Student: Our target is an HMA domain-containing protein from carrot, and the binder is a nanobody. Which surface of the target does it cover?
Target sequence: MLALYFNFVFTVLISSDSAQKIELKVNMKCQKCRTEVLKAVTKVPGVDHVSANVENEVVTIIGDVDPVLVTSKVRKAGKRAEIIGVGPARREN
Starting nanobody: QVQLQESGGGLVQPGGSLRLSCAASGSTSSIQYMGWYRQVPGKERELVATISRGGNTIFADSARGRFTISRGNAKNTVYLQMNNLKPEDTAVYYCWSLSISGRATETWGQGTQVTVSS

The predicted pose of the binder on its target:
Amino acid sequence: MLALYFNFVFTVLISSDSAQKIELKVNMKCQKCRTEVLKAVTKVPGVDHVSANVENEVVTIIGDVDPVLVTSKVRKAGKRAEIIGVGPARREN
Amino acid sequence: QVQLQESGGGLVQPGGSLRLSCAASGSTSSIQYMGWYRQVPGKERELVATISRGGNTIFADSARGRFTISRGNAKNTVYLQMNNLKPEDTAVYYCWSLSISGRATETWGQGTQVTVSS
Repeated sequence: MLALYFNFVFTVLISSDSAQKIELKVNMKCQKCRTEVLKAVTKVPGVDHVSANVENEVVTIIGDVDPVLVTSKVRKAGKRAEIIGVGPARREN
Repeated sequence: QVQLQESGGGLVQPGGSLRLSCAASGSTSSIQYMGWYRQVPGKERELVATISRGGNTIFADSARGRFTISRGNAKNTVYLQMNNLKPEDTAVYYCWSLSISGRATETWGQGTQVTVSS
């Protein structure tokens, strides 16, 4: 429990001041498709965290990363992607 | 709602130049990014160039060094200057914008054909 909590908090605390939370709607219907999307996103410099929900087809990216660049990488991997959310990741508080 | 109006496409010889223009109207105050994508039949749309409200630019590798992107005086117009055009640049070019006001919304133009052939 403490290790899982520490890892989550540690990731959030080390995010840069310009970090963004980016939400993409991505056509991915299976775990293999999810894995391909995650591989594409993690190649983008500045990504701190990525999660992908196959059921609602939403990928969440947190990091000092341009939303246009990360979306382009997903599209180049052959996935339809739509930007549905962009905002600062450091608005907790 | 944002509307995008494109102009400037056409037919050119290899090595030639074109300048694409796009004017945004409607709810433009929340536009944070504008730019250009292109699409070749049978392929997905691909990034060409974007410019943020603050002036930061991103280019696809195929466009770097040959294309420039700029915003007009009112910042609701974006221009793509395309130089040293190659047959591989033949595509439908779409103006694109991203508005951010809590939610993010992409808007696409109708597309303008650019044809580079000898």

Tutor: It covers one helix, a neighbouring strand and the loops beside them. The helix offers P67, V68 and L69, then S72, R75 and K76. The strand runs from E82 through I83, I84 and G85 to V86. Around them lie acidic D66 and the loop residues G78, K79 and R80. So the target shows greasy patches next to charges of both signs. The structures and binding effects we discuss are all computed, none measured. Residues are numbered sequentially along each chain, not by an antibody scheme.

Student: What does the starting nanobody place there?

Tutor: Y33, L47, T50 and W96 gather around the target's V68, with Y33 also reaching P67. I58 sits against D66. From CDR3, L98 meets I83, I100 meets V86, and A104 lies along I83, I84 and G85, sharing a backbone hydrogen bond with I84. E106 pairs its charge with R75, hydrogen-bonds to the backbone of I83 and rests on that residue too.

Student: The first step is L98I, in CDR3. How does it fare?

Tutor: L98 packs against the target's I83. The substitution is predicted to be severely damaging, so the incumbent stays. The model gives no trustworthy placement for I98, so there are no new contacts to read. Isoleucine is as greasy as leucine but branches differently, so shape probably matters here.

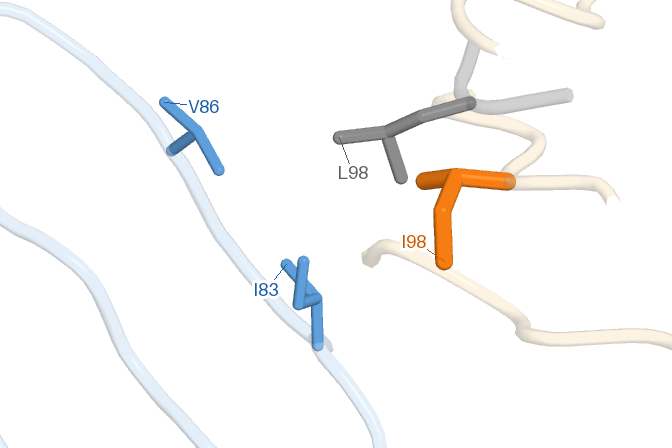
Binder substitution L98I in close-up, with the old side chain gray, the new one orange and target residues I83 and V86 blue. The close-ups each come from a single predicted structure, whose polar contacts are dashed; the text follows the consensus of the predictions, so the two can differ.

Student: Next is L98V/E106Y. What do those two do beforehand?

Tutor: L98 packs on I83, while E106 holds R75 by charge and I83 by a hydrogen bond and packing. In silico, the pair underperforms the incumbent by a wide margin. Its binding pose can't be relied on. Tyrosine cannot supply the negative charge that faces R75, a likely part of the problem, but the two effects can't be separated.

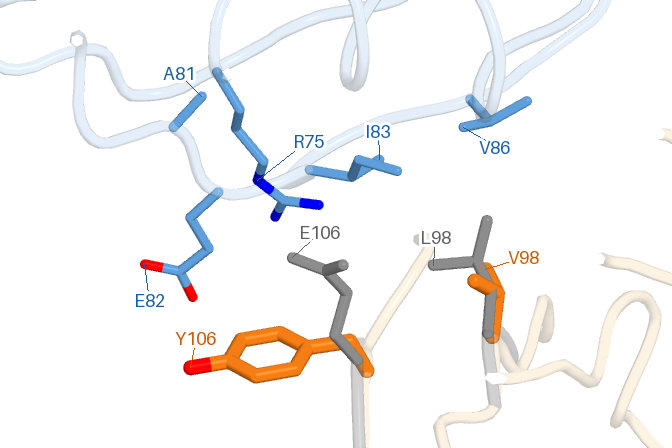
L98V/E106Y laid onto the earlier design's pose, near target residues R75, A81, E82, I83 and V86.

Student: Then Y33F, in CDR1, which removes only a hydroxyl group?

Tutor: Y33 packs on P67 and V68 of the target. Predicted affinity decreases sharply, and the incumbent is kept. F33 has no dependable pose. The ring remains, so the lost hydroxyl is the natural suspect, although the listed contacts show no hydrogen bond from it and don't explain the size of the drop.

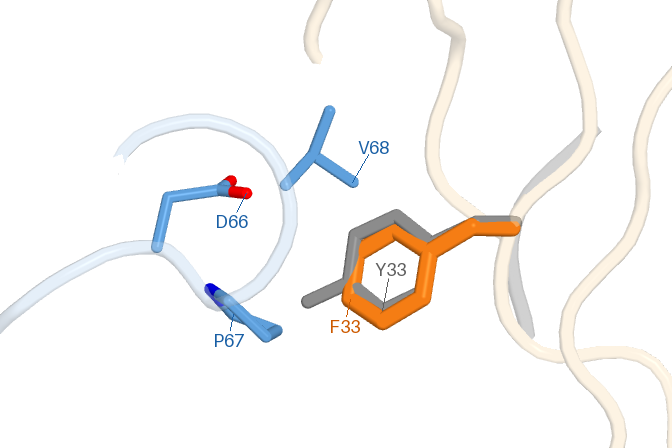
Y33F laid onto the earlier design's pose, beside target residues D66, P67 and V68.

Student: What about N56S, in CDR2?

Tutor: N56 has no steady contact with the target. Even so, the substitution is predicted to be advantageous, and N56S becomes part of the incumbent. S56 makes no steady contact either, so the contacts leave the gain unexplained.

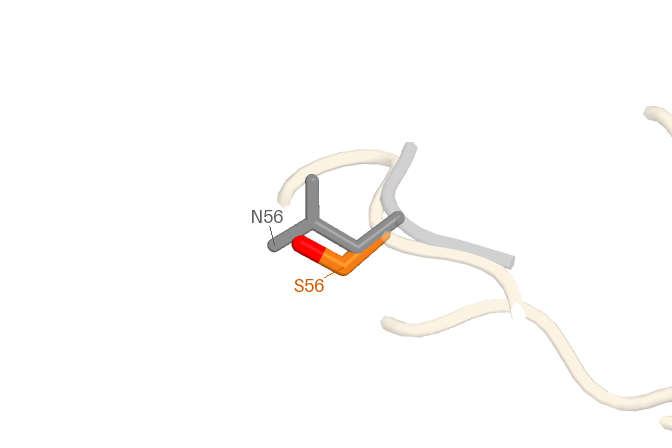
N56S on the binder, with no target residue close enough to be drawn.

Student: The following step is Y33N/I58F. What is at stake?

Tutor: Y33 still packs on P67 and V68, and I58 in CDR2 now touches D66 and L69. This double substitution is predicted to bind far more weakly, so it is dropped. Neither new residue can be placed with confidence. Asparagine lacks the aromatic ring that lay on P67 and V68, which may contribute, but I58F could be equally to blame.

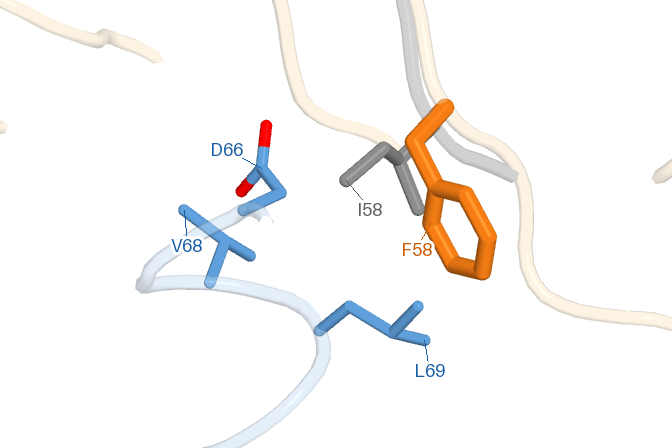
I58F laid onto the earlier design's pose, near target residues D66, V68 and L69.

Student: Now T50A/I58N, both in CDR2?

Tutor: T50 packs on V68, and I58 on D66 and L69. Together the substitutions outperform the incumbent in silico by a large margin, and both are carried forward. A50 only grazes V68, but N58 hydrogen-bonds to D66. Elsewhere, the binder's Y37 gains packing on R75, and E44 on G78 and K79. A polar amide plausibly suits acidic D66 better than a greasy side chain does, though the share owed to T50A is unknown.

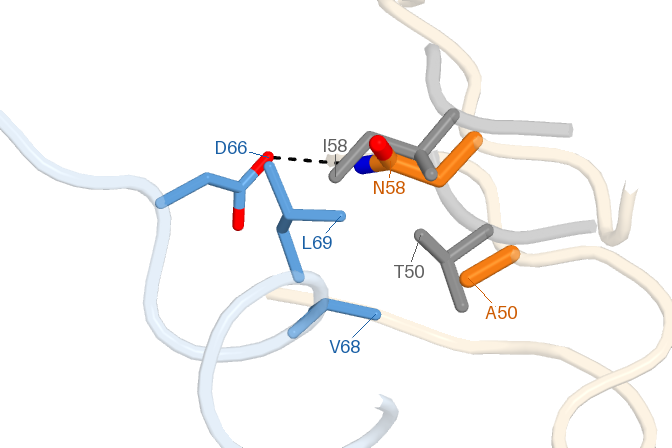
T50A/I58N on the binder, with target residues D66, V68 and L69.

Student: Next comes R103Y/E106R, in CDR3.

Tutor: R103 has only a marginal contact with I84, whereas E106 has its salt bridge with R75 and its hold on I83. The pair is expected to reduce affinity drastically, and the incumbent stands. No reliable pose emerges. E106R sets positive charge against positive R75, a likely source of repulsion, but R103Y changes at the same time.

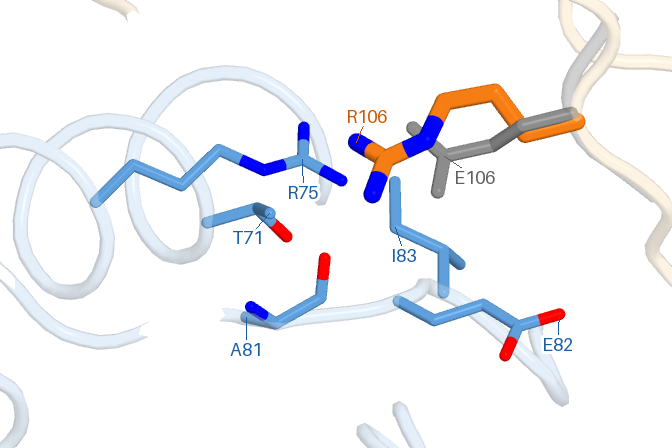
E106R laid onto the earlier design's pose, near target residues T71, R75, A81, E82 and I83.

Student: And I100Y/G102T?

Tutor: I100 packs on V86, and G102 has no steady target contact. This pair is predicted to be tolerated, with affinity about level, so the incumbent is unchanged. Y100 still packs on V86, and T102 stays out of steady contact. Y33 picks up a hydrogen bond to D66 and packing on it, while A104 gains packing on I83. Tyrosine's ring can still offer V86 a nonpolar face, which may be why little changes.

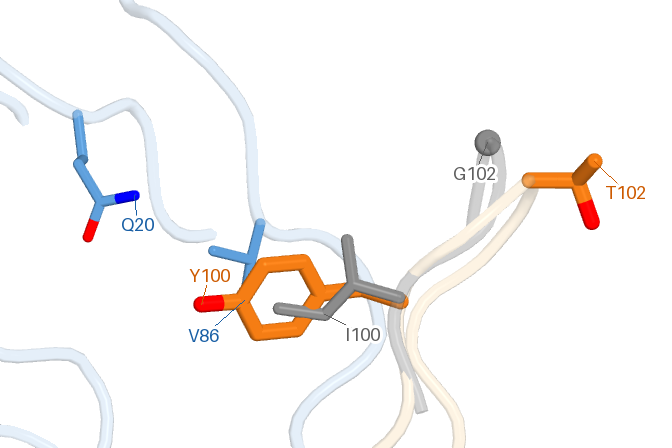
I100Y/G102T on the binder, with target residues Q20 and V86.

Student: L98F/E106D keeps one side chain greasy and the other acidic. Is that enough?

Tutor: L98 packs on I83; E106 bridges to R75 and also holds I83. Similar chemistry doesn't rescue the pair: it is predicted to be highly damaging and is set aside. Its pose is too uncertain to show what replaces those contacts. Phenylalanine is bulkier than leucine and aspartate shorter than glutamate, so size may matter at either position, or both.

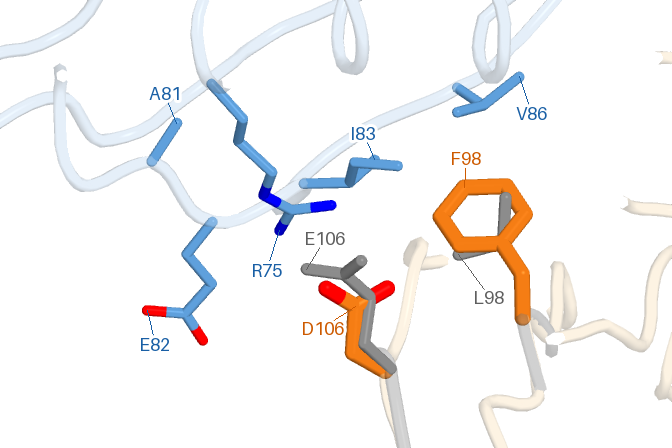
L98F/E106D laid onto the earlier design's pose, near target residues R75, A81, E82, I83 and V86.

Student: What of Q32N/A104P?

Tutor: Q32, in CDR1, has no steady target contact. A104 shares the backbone hydrogen bond with I84 and packs on I84, G85 and V86. Predicted affinity increases, and both substitutions join the incumbent. N32 still touches nothing steadily. P104 packs on I83, I84 and G85 without the backbone bond. R103 gains a salt bridge with E82, while E106 loses its hydrogen bond to I83 and W108 its packing on R75. Proline's larger nonpolar surface may suit this strand, but the step doesn't isolate it from Q32N.

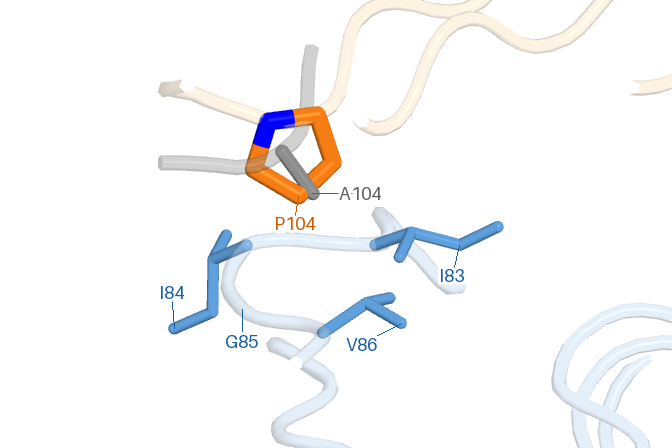
A104P on the binder, alongside target residues I83, I84, G85 and V86.

Student: Then W96I, in CDR3?

Tutor: W96 packs on V68. Replacing it is predicted to weaken binding greatly, so the incumbent remains. I96 has no pose worth interpreting. Isoleucine is greasy too, but it is smaller and has no aromatic ring, so V68 probably loses much of its cover.

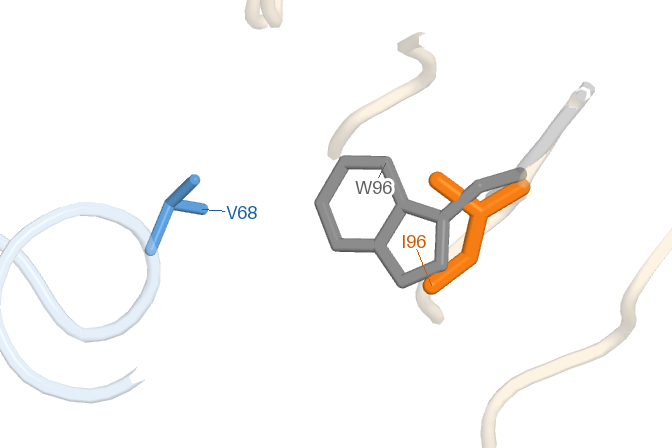
W96I laid onto the earlier design's pose, beside target residue V68.

Student: R103K swaps one positive side chain for another. What happens to the contact with E82?

Tutor: R103 forms a salt bridge with E82, and K103 makes no steady contact at all. Yet the substitution is predicted to be neutral, and the incumbent holds its place. The bridge therefore seems to add little by itself.

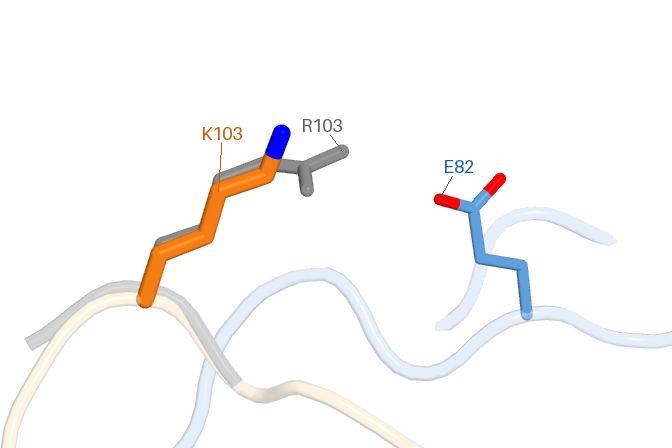
R103K on the binder, with target residue E82.

Student: Next, Y33R/I100W?

Tutor: Y33 packs on V68, and I100 on V86. In silico, the double substitution falls far behind the incumbent. The new side chains have no settled pose. Arginine gives up the aromatic ring at position 33, which may hurt packing on V68, though the bulk of W100 could also be responsible.

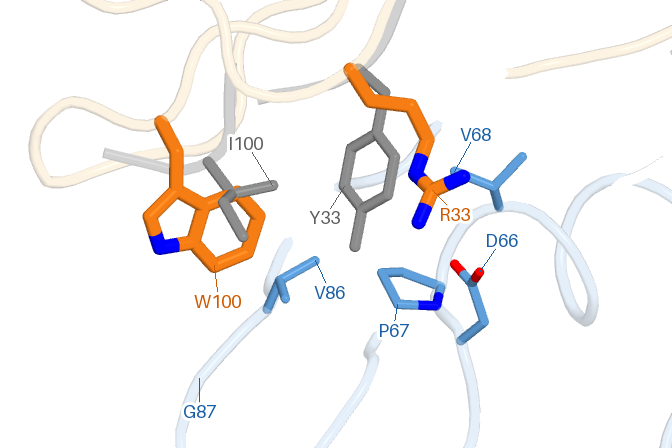
Y33R/I100W laid onto the earlier design's pose, near target residues D66, P67, V68, V86 and G87.

Student: P104Y puts a large aromatic side chain on the strand. Does that help?

Tutor: P104 packs on I83, I84 and G85. Tyrosine there is predicted to be strongly damaging, and the incumbent is retained. With no credible pose for Y104, its contacts can't be judged. The side chain is probably too bulky for this spot.

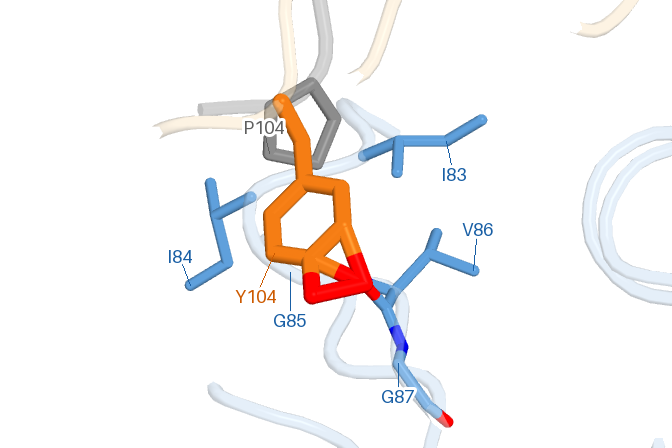
P104Y on the binder, with target residues I83, I84, G85, V86 and G87.

Student: And P104S, which goes small instead?

Tutor: It starts from the same packing on I83, I84 and G85. The serine version is predicted to bind more weakly, though the drop is less severe than with tyrosine, and P104 stays. S104 packs only on G85 and hydrogen-bonds to the backbone of V86. E106 regains its hydrogen bond to I83, while R103 loses its bridge to E82. Small, polar serine likely covers the greasy strand less well.

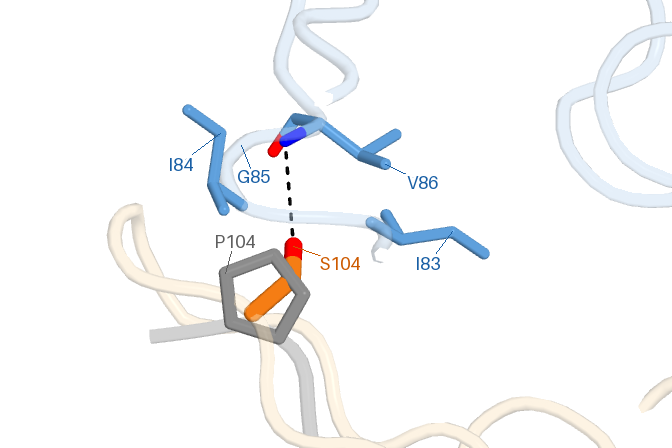
P104S on the binder, with target residues I83, I84, G85 and V86.

Student: What about N58D?

Tutor: N58 hydrogen-bonds to D66. The substitution is expected to reduce affinity, and the incumbent keeps N58. D58 packs on L69 but sits close to D66 with the same negative charge, so repulsion is the likely cause. The salt bridge between R103 and E82 also disappears.

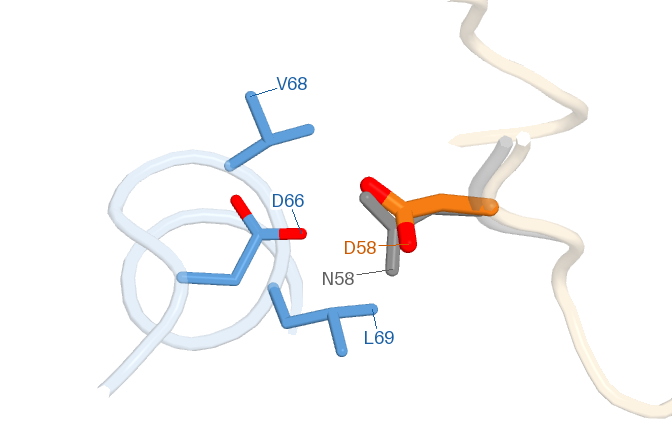
N58D on the binder, with target residues D66, V68 and L69.

Student: So which design is the overall best?

Tutor: The incumbent carrying Q32N, T50A, N56S, I58N and A104P. It is predicted to bind far more tightly than the starting nanobody, with a confidently modelled interface. Whether it really binds is unknown.
Final nanobody: QVQLQESGGGLVQPGGSLRLSCAASGSTSSINYMGWYRQVPGKERELVAAISRGGSTNFADSARGRFTISRGNAKNTVYLQMNNLKPEDTAVYYCWSLSISGRPTETWGQGTQVTVSS

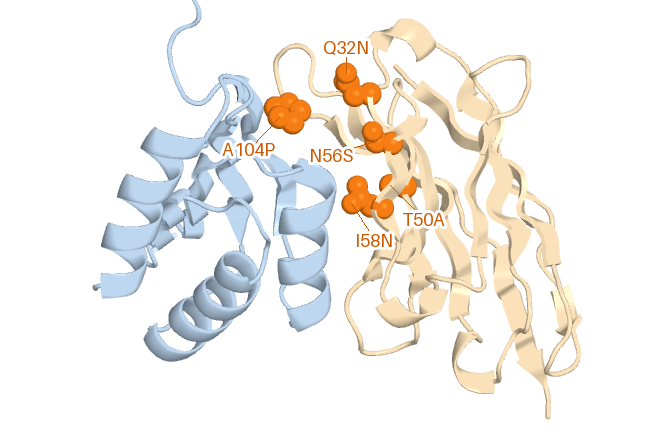
The whole final complex, target pale blue and binder pale orange, with side chains that differ from the start as orange spheres.

Student: What does this target want from a binder?

Tutor: The predictions favor an aromatic cluster over V68: W96, which isoleucine can't replace, and Y33, where even phenylalanine falls short. L47 adds framework packing on V68 and S72. L98 should stay leucine against I83, since isoleucine alone fails and valine and phenylalanine fail in pairs.

Position 100 needs a nonpolar surface for V86. Isoleucine serves, and tyrosine looks acceptable; tryptophan is doubtful, having been tried only beside Y33R. At 104, compact, nonpolar proline is favored over bulky tyrosine and polar serine.

Charge needs matching. Keep E106 opposite R75, though its replacements were all tested in pairs. In the final model, E46 also bridges to K76, Y37 hydrogen-bonds to R75, and E44 packs along G78, K79 and R80. Facing D66, position 58 favors a neutral polar side chain such as asparagine; avoid a negative one. R103 can be lysine at little predicted cost. Finally, N56S is a reminder that a predicted gain can come without any visible contact.